# Editing a minibinder against a Metallosphaera UPF0033 protein

The target is a UPF0033 domain-containing protein from Metallosphaera.

Target sequence: MLFMELDLTGLCCAVPQLTLYSALKKLKPGMEIRIITDDKVVLERDIIPLLSTNDMDYSVKQDQDNFVVTAFKRY

Starting binder sequence: DPDEIFRSMSDDEKKNFYLNMKEDFDNLERSIRSKGALTPELRKLIDKFRKIVDEVDEDEVIDVEVLRRLFFILVRITALYRAFLQ

Co-folded model of the target and the binder:
Amino acid sequence: MLFMELDLTGLCCAVPQLTLYSALKKLKPGMEIRIITDDKVVLERDIIPLLSTNDMDYSVKQDQDNFVVTAFKRY
Amino acid sequence: DPDEIFRSMSDDEKKNFYLNMKEDFDNLERSIRSKGALTPELRKLIDKFRKIVDEVDEDEVIDVEVLRRLFFILVRITALYRAFLQ
């Protein structure tokens, strides 16, 4: 299975950003990452910019109170 | 290990992370004060965070040691505040 899941719900401050940064360093080409947050600020400030900096394709889906981001590393 | 992660960051990534921690700190302090949760221990940590920030030159590269110190203070403030709210 070529995917990783990262639950960032309930985390505060700089913890979500640091956690995601570390996970993306481990992500290999062809792997998918699924990122979950309940905080729109974490989504927009921490998640999306970091995915863009890493040149990843991503989609965002809202599931009730959660945002679910699916991202893929092409190469 | 936060130190390993911070060392892997570019100069721009370090600055962005530093600025995000400052923003998180300001929001956290505001919340603590609004709840009347400013205990002596929290006040000490808040003052320590501010002292470190006052020493930072934002026109220069942010030192890994500064990022590490601010990060752990912020985590400790958060843990104490959450304990107060329970």

Every structure and binding effect described here is a computed prediction, and none has been measured.

## Trial 1: Asn16Asp

Q: Asn16, in the binder's second helix, only grazes the target's Gln17. Does Asn16Asp disrupt association with the target?

A: No, predicted association is essentially unaffected. Asp16 makes no lasting contact, which suggests that this position contributes little here. The starting design remains the current lead.

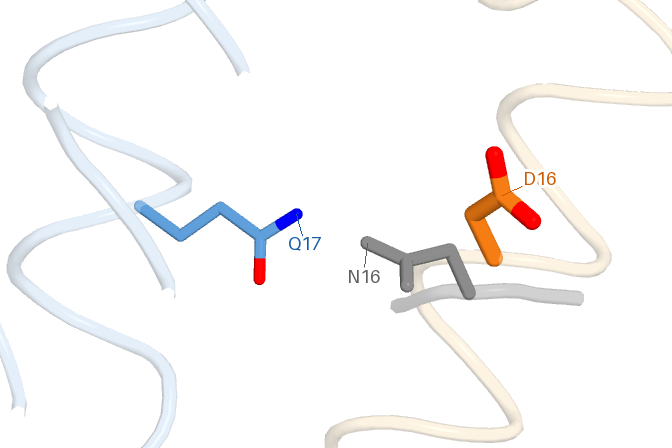
Asn16Asp beside target Gln17, with the old side chain in gray, the new one in orange and target residues in blue. The close-ups each come from a single predicted structure, whose polar contacts are dashed; some don't hold up in repeat predictions, and the text doesn't count them.

## Trial 2: Phe6His

Q: Phe6, in the binder's first helix, rests against the target's Leu18. Does the Phe6His variant bind better or worse than the current lead?

A: Worse; predicted binding drops, and the edit is discarded. The variant cannot be placed reliably on the target. A polar histidine is probably a poorer partner for leucine than a hydrophobic side chain is.

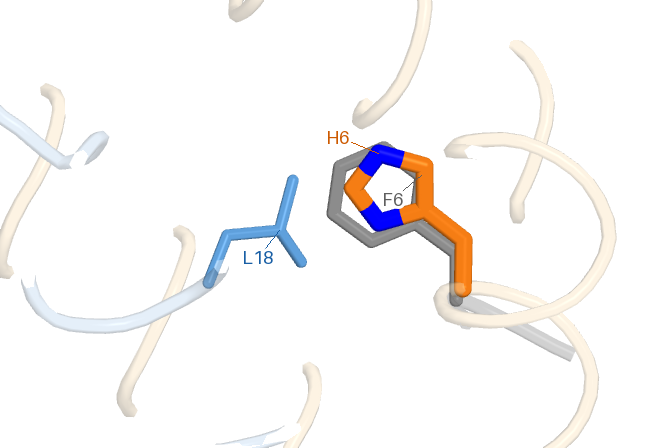
Phe6His, shown with target Leu18.

## Trial 3: Asn16Ser

Q: Asn16Ser shortens the binder side chain that brushes the target's Gln17. Where does this variant stand relative to the current lead?

A: Level with it in predicted binding, so the lead is unchanged. Like aspartate, serine finds no steady partner, and the position seems tolerant of small polar residues.

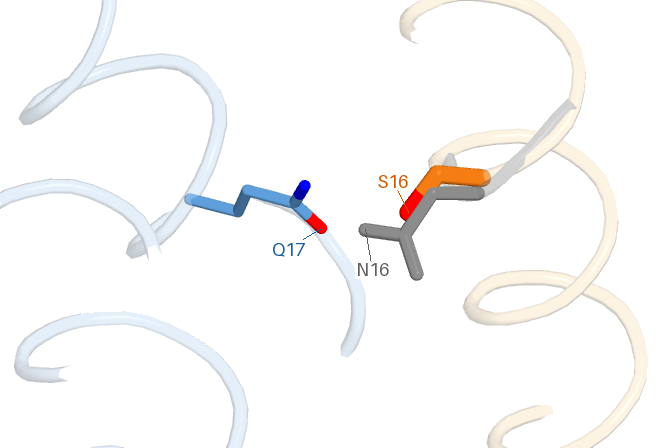
Asn16Ser, shown with target Gln17.

## Trial 4: Glu13Gly and Val75Met

Q: Binder Glu13, in helix 2, lies against the target's Tyr21 and hydrogen bonds to it. Binder Val75, in helix 4, skims target Val15. Do Glu13Gly and Val75Met together disrupt association?

A: Yes, modelled association is weakened, and neither edit is kept. No dependable bound structure emerges. Glycine removes a contacting side chain and may loosen the helix, while methionine may crowd the interface, but their effects cannot be separated.

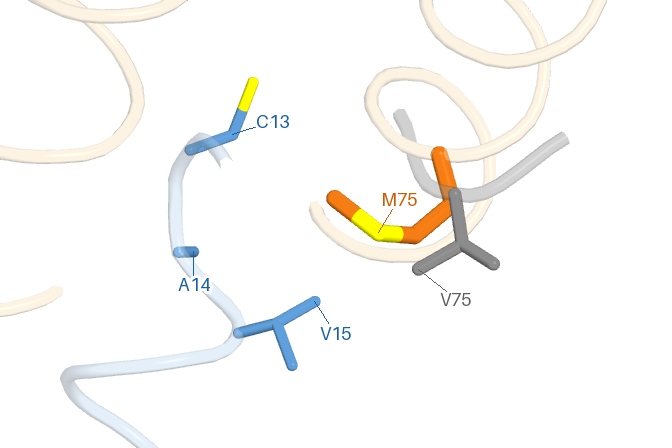
Val75Met, shown with target Cys13, Ala14 and Val15.

## Trial 5: Phe6Leu and Leu28Phe

Q: Binder Phe6 sits against target Leu18, and binder Leu28, in helix 2, just reaches target Cys13. If I order a variant with Phe6Leu and Leu28Phe, should I expect better or worse binding?

A: Neither; the prediction is about the same, and the current lead stays. Leu6 keeps only a faint contact with target Leu18, while Phe28 settles against target Cys13. A small loss may offset a small gain, or both edits may matter little.

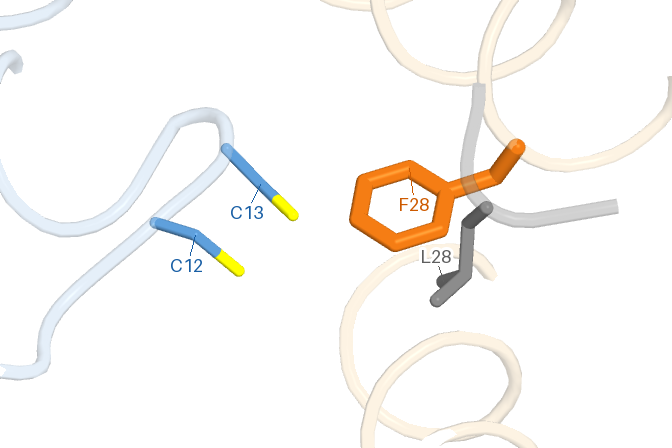
Leu28Phe, shown with target Cys12 and Cys13.

## Trial 6: Ile5Asp

Q: Ile5, in the binder's first helix, contacts the target's Leu18, Tyr21 and Ser22. Where does Ile5Asp stand against the current lead?

A: Ahead in predicted binding, so it becomes the current lead. Asp5 keeps those contacts and adds a salt bridge to target Lys25. Nearby, binder Ser8 gains hydrogen bonds to target Tyr21 and Lys25, and binder Pro2 meets target Leu18, although binder Glu13 loses its hold on Tyr21. Pairing a negative charge with the lysine likely helps anchor helix 1.

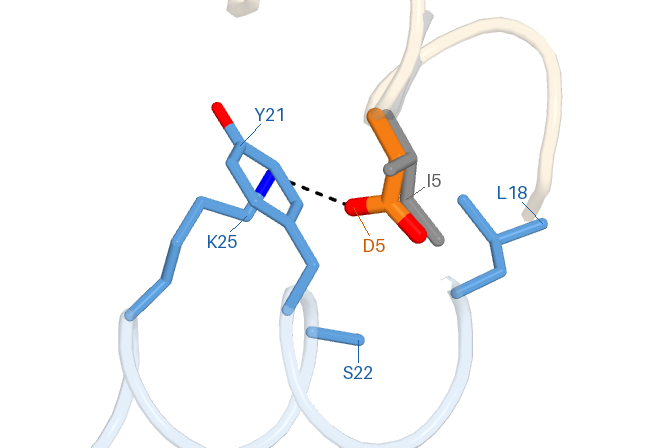
Ile5Asp among target Leu18, Tyr21, Ser22 and Lys25.

## Trial 7: Phe17Leu and Asp24Tyr

Q: In binder helix 2, Phe17 covers the target's Ala14, Gln17 and Leu18. Binder Asp24 touches target Cys13, hydrogen bonds to the backbone of target Ala14 and forms a salt bridge with target Arg45. Do Phe17Leu and Asp24Tyr disrupt association?

A: Yes, predicted association is severely disrupted, and both edits are dropped. The binder has no reliable placement. Tyrosine cannot supply aspartate's charge, and leucine offers less surface than phenylalanine, so either or both could be responsible.

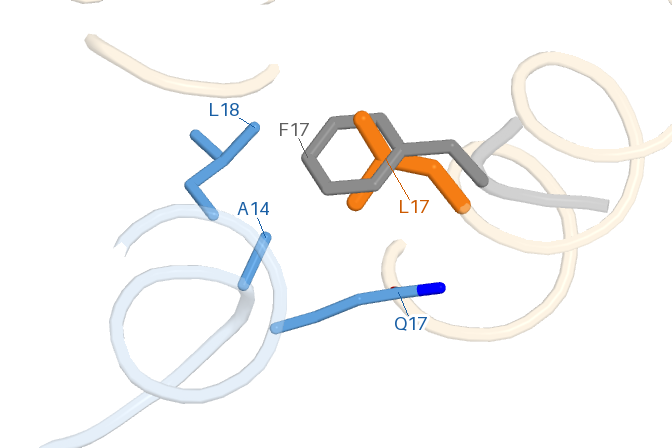
Phe17Leu, shown with target Ala14, Gln17 and Leu18.

## Trial 8: Met9Leu, Glu13Gln and Asp24Gln

Q: Met9, in a binder loop, leans on target Tyr21. Binder Glu13 now only grazes target Tyr21 and Thr53, while binder Asp24 engages target Cys13, Ala14 and Arg45. Is binding better or worse with Met9Leu, Glu13Gln and Asp24Gln?

A: Far worse; computed binding falls sharply, and the current lead stays. The bound arrangement is uncertain. Losing the Asp24 charge is a plausible cause shared with the previous trial, though neither trial isolates it.

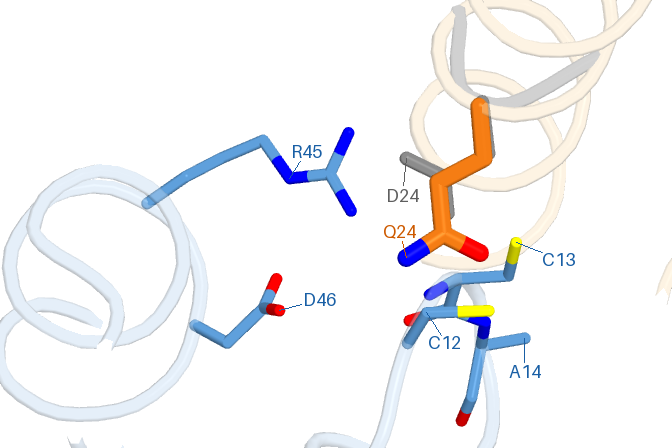
Asp24Gln, overlaid on the earlier design's pose, with target Cys12, Cys13, Ala14, Arg45 and Asp46.

## Trial 9: Glu4Asp and Leu74Ile

Q: Binder Glu4, in helix 1, brushes target Lys25, and binder Leu74, in helix 4, rests on target Cys13. Where do Glu4Asp and Leu74Ile put the design relative to the current lead?

A: Ahead, according to the prediction, and both edits carry forward. Each new residue keeps its predecessor's contact. Binder Ser8 trades its hydrogen bond to target Tyr21 for packing, and binder Thr78 eases away from target Cys12. These small shifts do not explain the gain.

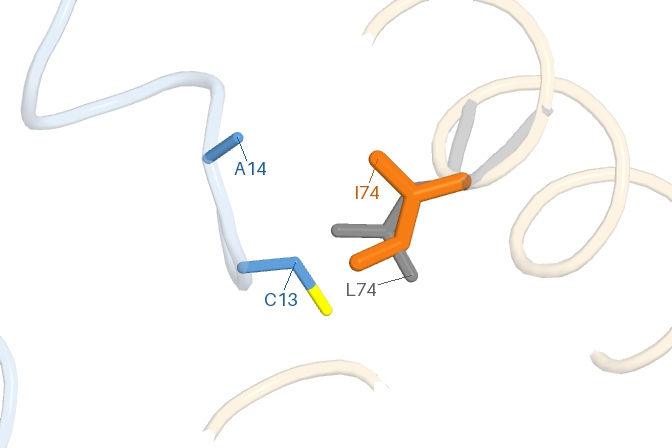
Leu74Ile, shown with target Cys13 and Ala14.

## Trial 10: Asp4Tyr

Q: Binder Asp4 makes only glancing contact with the target's Lys25. Does Asp4Tyr disrupt association?

A: Yes, association is predicted to weaken, so Asp4 stays. Tyr4 has no steady partner, and binder Ser8 no longer presses on target Tyr21. An acidic residue here may attract the lysine even without a close salt bridge, which tyrosine cannot do in the same way.

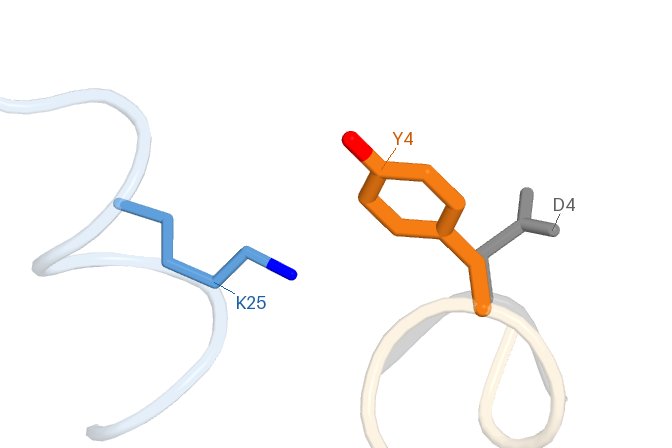
Asp4Tyr, shown with target Lys25.

## Trial 11: Asp5Thr

Q: Binder Asp5 touches the target's Leu18, Tyr21 and Ser22 and pairs with its Lys25. Would Asp5Thr bind better or worse than the current lead?

A: Worse; expected binding drops, and the edit is set aside. Thr5 retains target Leu18 and Tyr21 but loses Ser22 and the salt bridge. Binder Ser8 gives up its Tyr21 packing and Lys25 hydrogen bond, while binder Glu13 returns to Tyr21. Since isoleucine and threonine both trail aspartate, charge probably matters more than polarity alone.

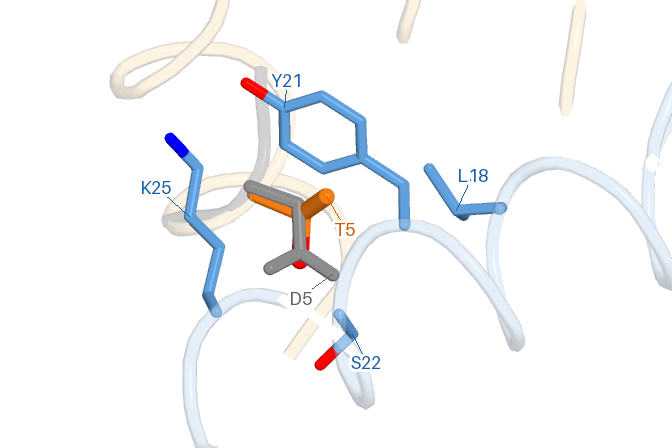
Asp5Thr among target Leu18, Tyr21, Ser22 and Lys25.

## Trial 12: Phe17Tyr

Q: Phe17Tyr adds a hydroxyl to the binder ring that lies over target Ala14, Gln17 and Leu18. How does it place against the current lead?

A: Level in modelled binding, so Phe17 stays. Tyr17 preserves the packing and hydrogen bonds to the backbone of target Ala14. However, binder Phe71 loses target Ala14 and Val15, and binder Pro2 loses target Leu18. Those losses may cancel the benefit of the new bond.

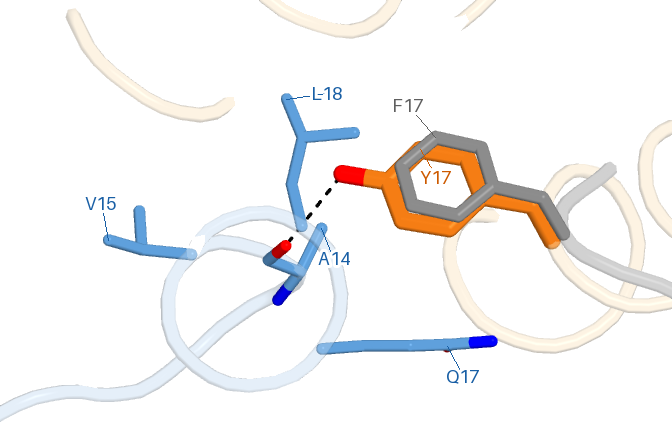
Phe17Tyr, shown with target Ala14, Val15, Gln17 and Leu18.

## Trial 13: Asn20Arg

Q: Binder Asn20, in helix 2, hydrogen bonds to target Gln17. It also lies against target Arg45 and bonds to it through its own backbone. Does Asn20Arg disrupt association?

A: Yes, the predicted disruption is large, and the edit is rejected. Arg20 forms a salt bridge with target Asp46 and a hydrogen bond to the Arg45 backbone, but it loses Gln17 and brings its positive charge close to that of Arg45. Binder Ser8 also loses its packing against target Tyr21. Repulsion and the missing Gln17 bond likely outweigh the new contacts.

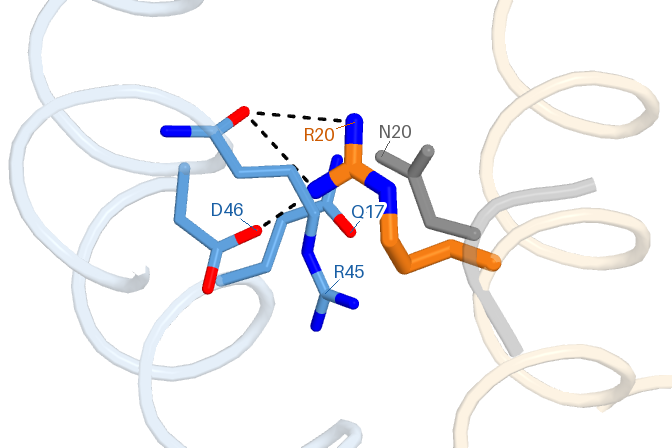
Asn20Arg, shown with target Gln17, Arg45 and Asp46.

## Trial 14: Met9Asp and Glu13Trp

Q: Binder Met9 meets target Tyr21 through packing and a backbone hydrogen bond, while binder Glu13 just skims that tyrosine. Before I order Met9Asp with Glu13Trp, is binding likely to be better or worse?

A: Much worse; predicted binding drops steeply, and neither edit is kept. No trustworthy complex results. A charge in place of methionine may suit the aromatic ring poorly, and tryptophan may crowd the same spot.

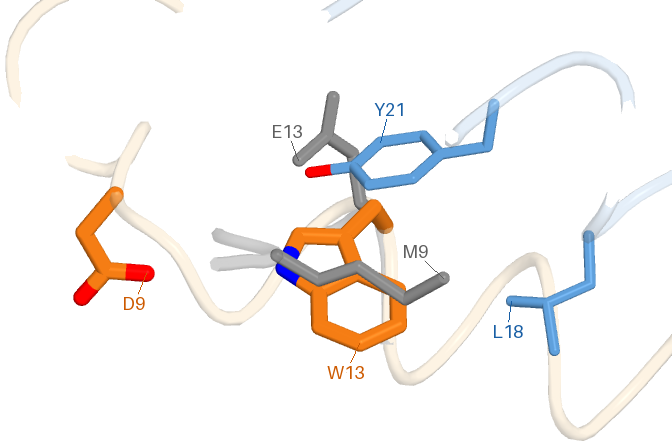
Met9Asp and Glu13Trp, overlaid on the earlier design's pose, with target Leu18 and Tyr21.

## Trial 15: Phe17Tyr and Asn20Glu

Q: Binder Phe17 covers target Ala14, Gln17 and Leu18, and binder Asn20 links target Gln17 and Arg45. Where does a variant with Phe17Tyr and Asn20Glu stand?

A: Far behind the current lead in predicted binding, so it is discarded. Its position on the target is unresolved. Phe17Tyr alone changes little, which points to Asn20Glu or to the combination. With arginine also faring badly, position 20 may need a short, neutral side chain.

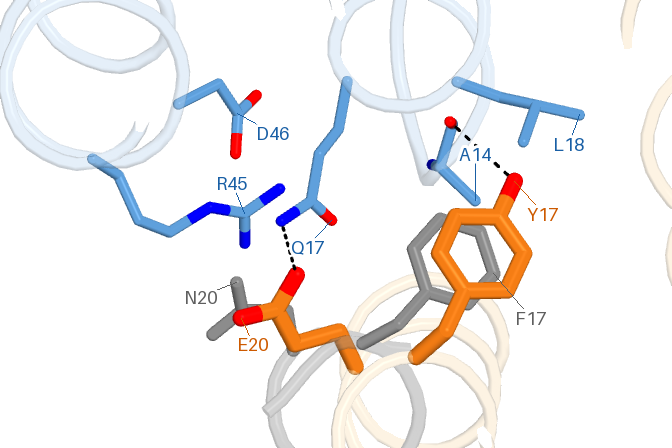
Phe17Tyr and Asn20Glu, shown with target Ala14, Gln17, Leu18, Arg45 and Asp46.

## Trial 16: Asp4Glu, Asp5Thr and Arg43Ala

Q: Binder Asp4 grazes target Lys25, and binder Asp5 pairs with that lysine while touching target Leu18, Tyr21 and Ser22. Binder Arg43, in helix 3, has no lasting target contact. Do Asp4Glu, Asp5Thr and Arg43Ala disrupt association?

A: Yes, computed association weakens, and the current lead stays. Glu4 and Ala43 have no steady target partners, and Thr5 keeps only Leu18 and Tyr21. Binder Ser8 and Glu13 shift just as they do with Asp5Thr alone, so the lost salt bridge is again a likely cause.

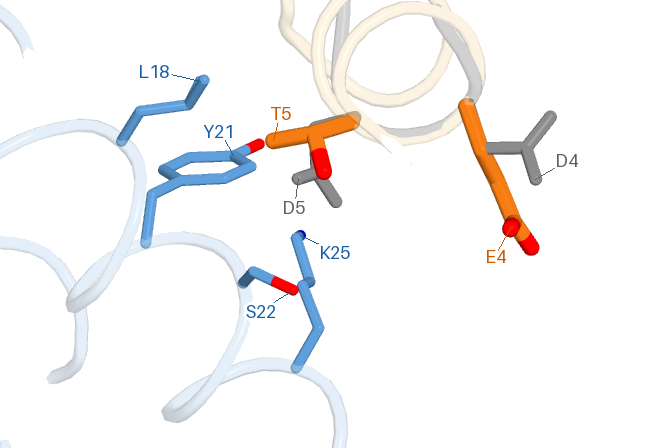
Asp4Glu and Asp5Thr among target Leu18, Tyr21, Ser22 and Lys25.

## Trial 17: Glu55Gly and Thr78Val

Q: Binder Glu55, in helix 3, makes no steady target contact, and binder Thr78, in helix 4, lightly touches target Cys12 and Cys13. Is binding better or worse with Glu55Gly and Thr78Val?

A: Better; predicted binding improves, and both edits join the current lead. Val78 nestles against target Cys12, while Gly55 still has no partner on the target. Swapping a hydroxyl for a methyl plausibly suits the fairly nonpolar cysteine, although the gain cannot be assigned to either edit alone.

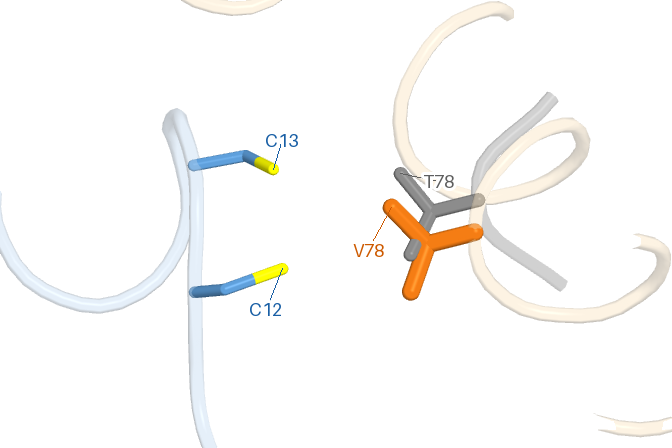
Thr78Val, shown with target Cys12 and Cys13.

## Trial 18: Phe6Leu, Phe25Ala and Arg69Asp

Q: Binder Phe6 rests on target Leu18, whereas binder Phe25, in helix 2, and Arg69, in helix 4, have no lasting target contacts. Where do Phe6Leu, Phe25Ala and Arg69Asp leave the design?

A: Ahead of the current lead in modelled binding, and all three edits are kept. Leu6 only brushes target Leu18, binder Asp5 loses its contact there, and Ala25 and Asp69 do not engage the target. The contacts leave this gain unexplained; changes in internal packing or overall charge are possibilities.

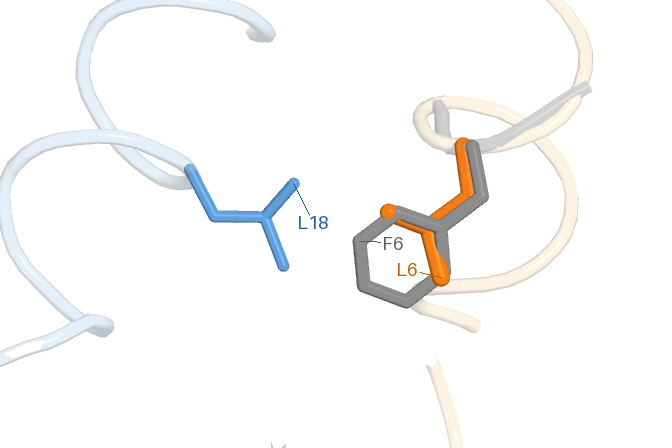
Phe6Leu, shown with target Leu18.

## Trial 19: Glu23His, Asp24Met and Leu28Ser

Q: In binder helix 2, Glu23 and Asp24 both form salt bridges with target Arg45. Asp24 also bonds to the backbone of target Ala14 and, like binder Leu28, sits against target Cys13. Do Glu23His, Asp24Met and Leu28Ser disrupt association?

A: Yes, predicted association suffers greatly, and none of the edits is kept. No convincing bound arrangement appears. Removing both acidic partners of the arginine is probably costly, and serine may leave the cysteine less well covered.

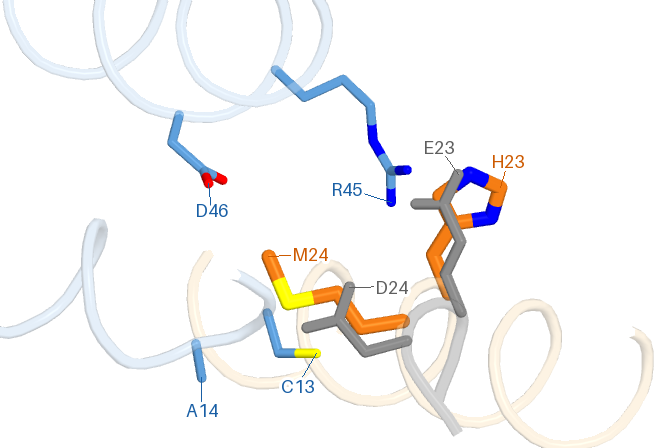
Glu23His and Asp24Met, shown with target Cys13, Ala14, Arg45 and Asp46.

## The final design

The best design overall comes from trial 18 and is predicted to bind far better than the start, with a confidently modelled interface. It carries Glu4Asp, Ile5Asp, Phe6Leu, Phe25Ala, Glu55Gly, Arg69Asp, Leu74Ile and Thr78Val.

Final binder sequence: DPDDDLRSMSDDEKKNFYLNMKEDADNLERSIRSKGALTPELRKLIDKFRKIVDGVDEDEVIDVEVLRDLFFIIVRIVALYRAFLQ

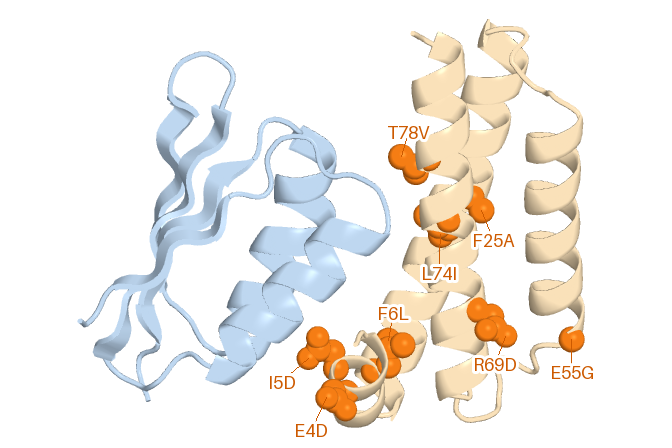
The final complex, with the target in pale blue, the binder in pale orange and side chains that differ from the start as orange spheres.

## What this target wants from a binder

Along helix 2, the predictions favor an aromatic ring at position 17 over target Ala14, Gln17 and Leu18, and a compact, neutral asparagine at 20 between target Gln17 and Arg45. They also favor keeping Glu23 and Asp24 opposite that arginine. Every variant lacking Asp24 fares far worse, although each includes other edits. Binder Asn16 hydrogen bonds to target Gln17 in the final model, but it is replaceable in the starting design.

In helix 1, the clearest predicted preference is aspartate at position 5, paired with target Lys25 and supported by an acidic residue at 4. Binder Ser8 and Met9 hold target Tyr21, and position 6 accepts phenylalanine or, alongside other edits, leucine.

The favored design covers the target's stretch from Cys12 to Val15 with nonpolar side chains: binder Met21, Leu28, Phe71 and Val78. Binder Arg82 adds a hydrogen bond to the backbone of target Gly10.

The predictions argue against removing the negative charge at binder position 4, 5 or 24, placing histidine at 6, or putting a long, charged residue at 20. They also suggest caution with drastic changes at 9 and 13, and with any new bond that comes at the cost of existing packing or brings like charges together.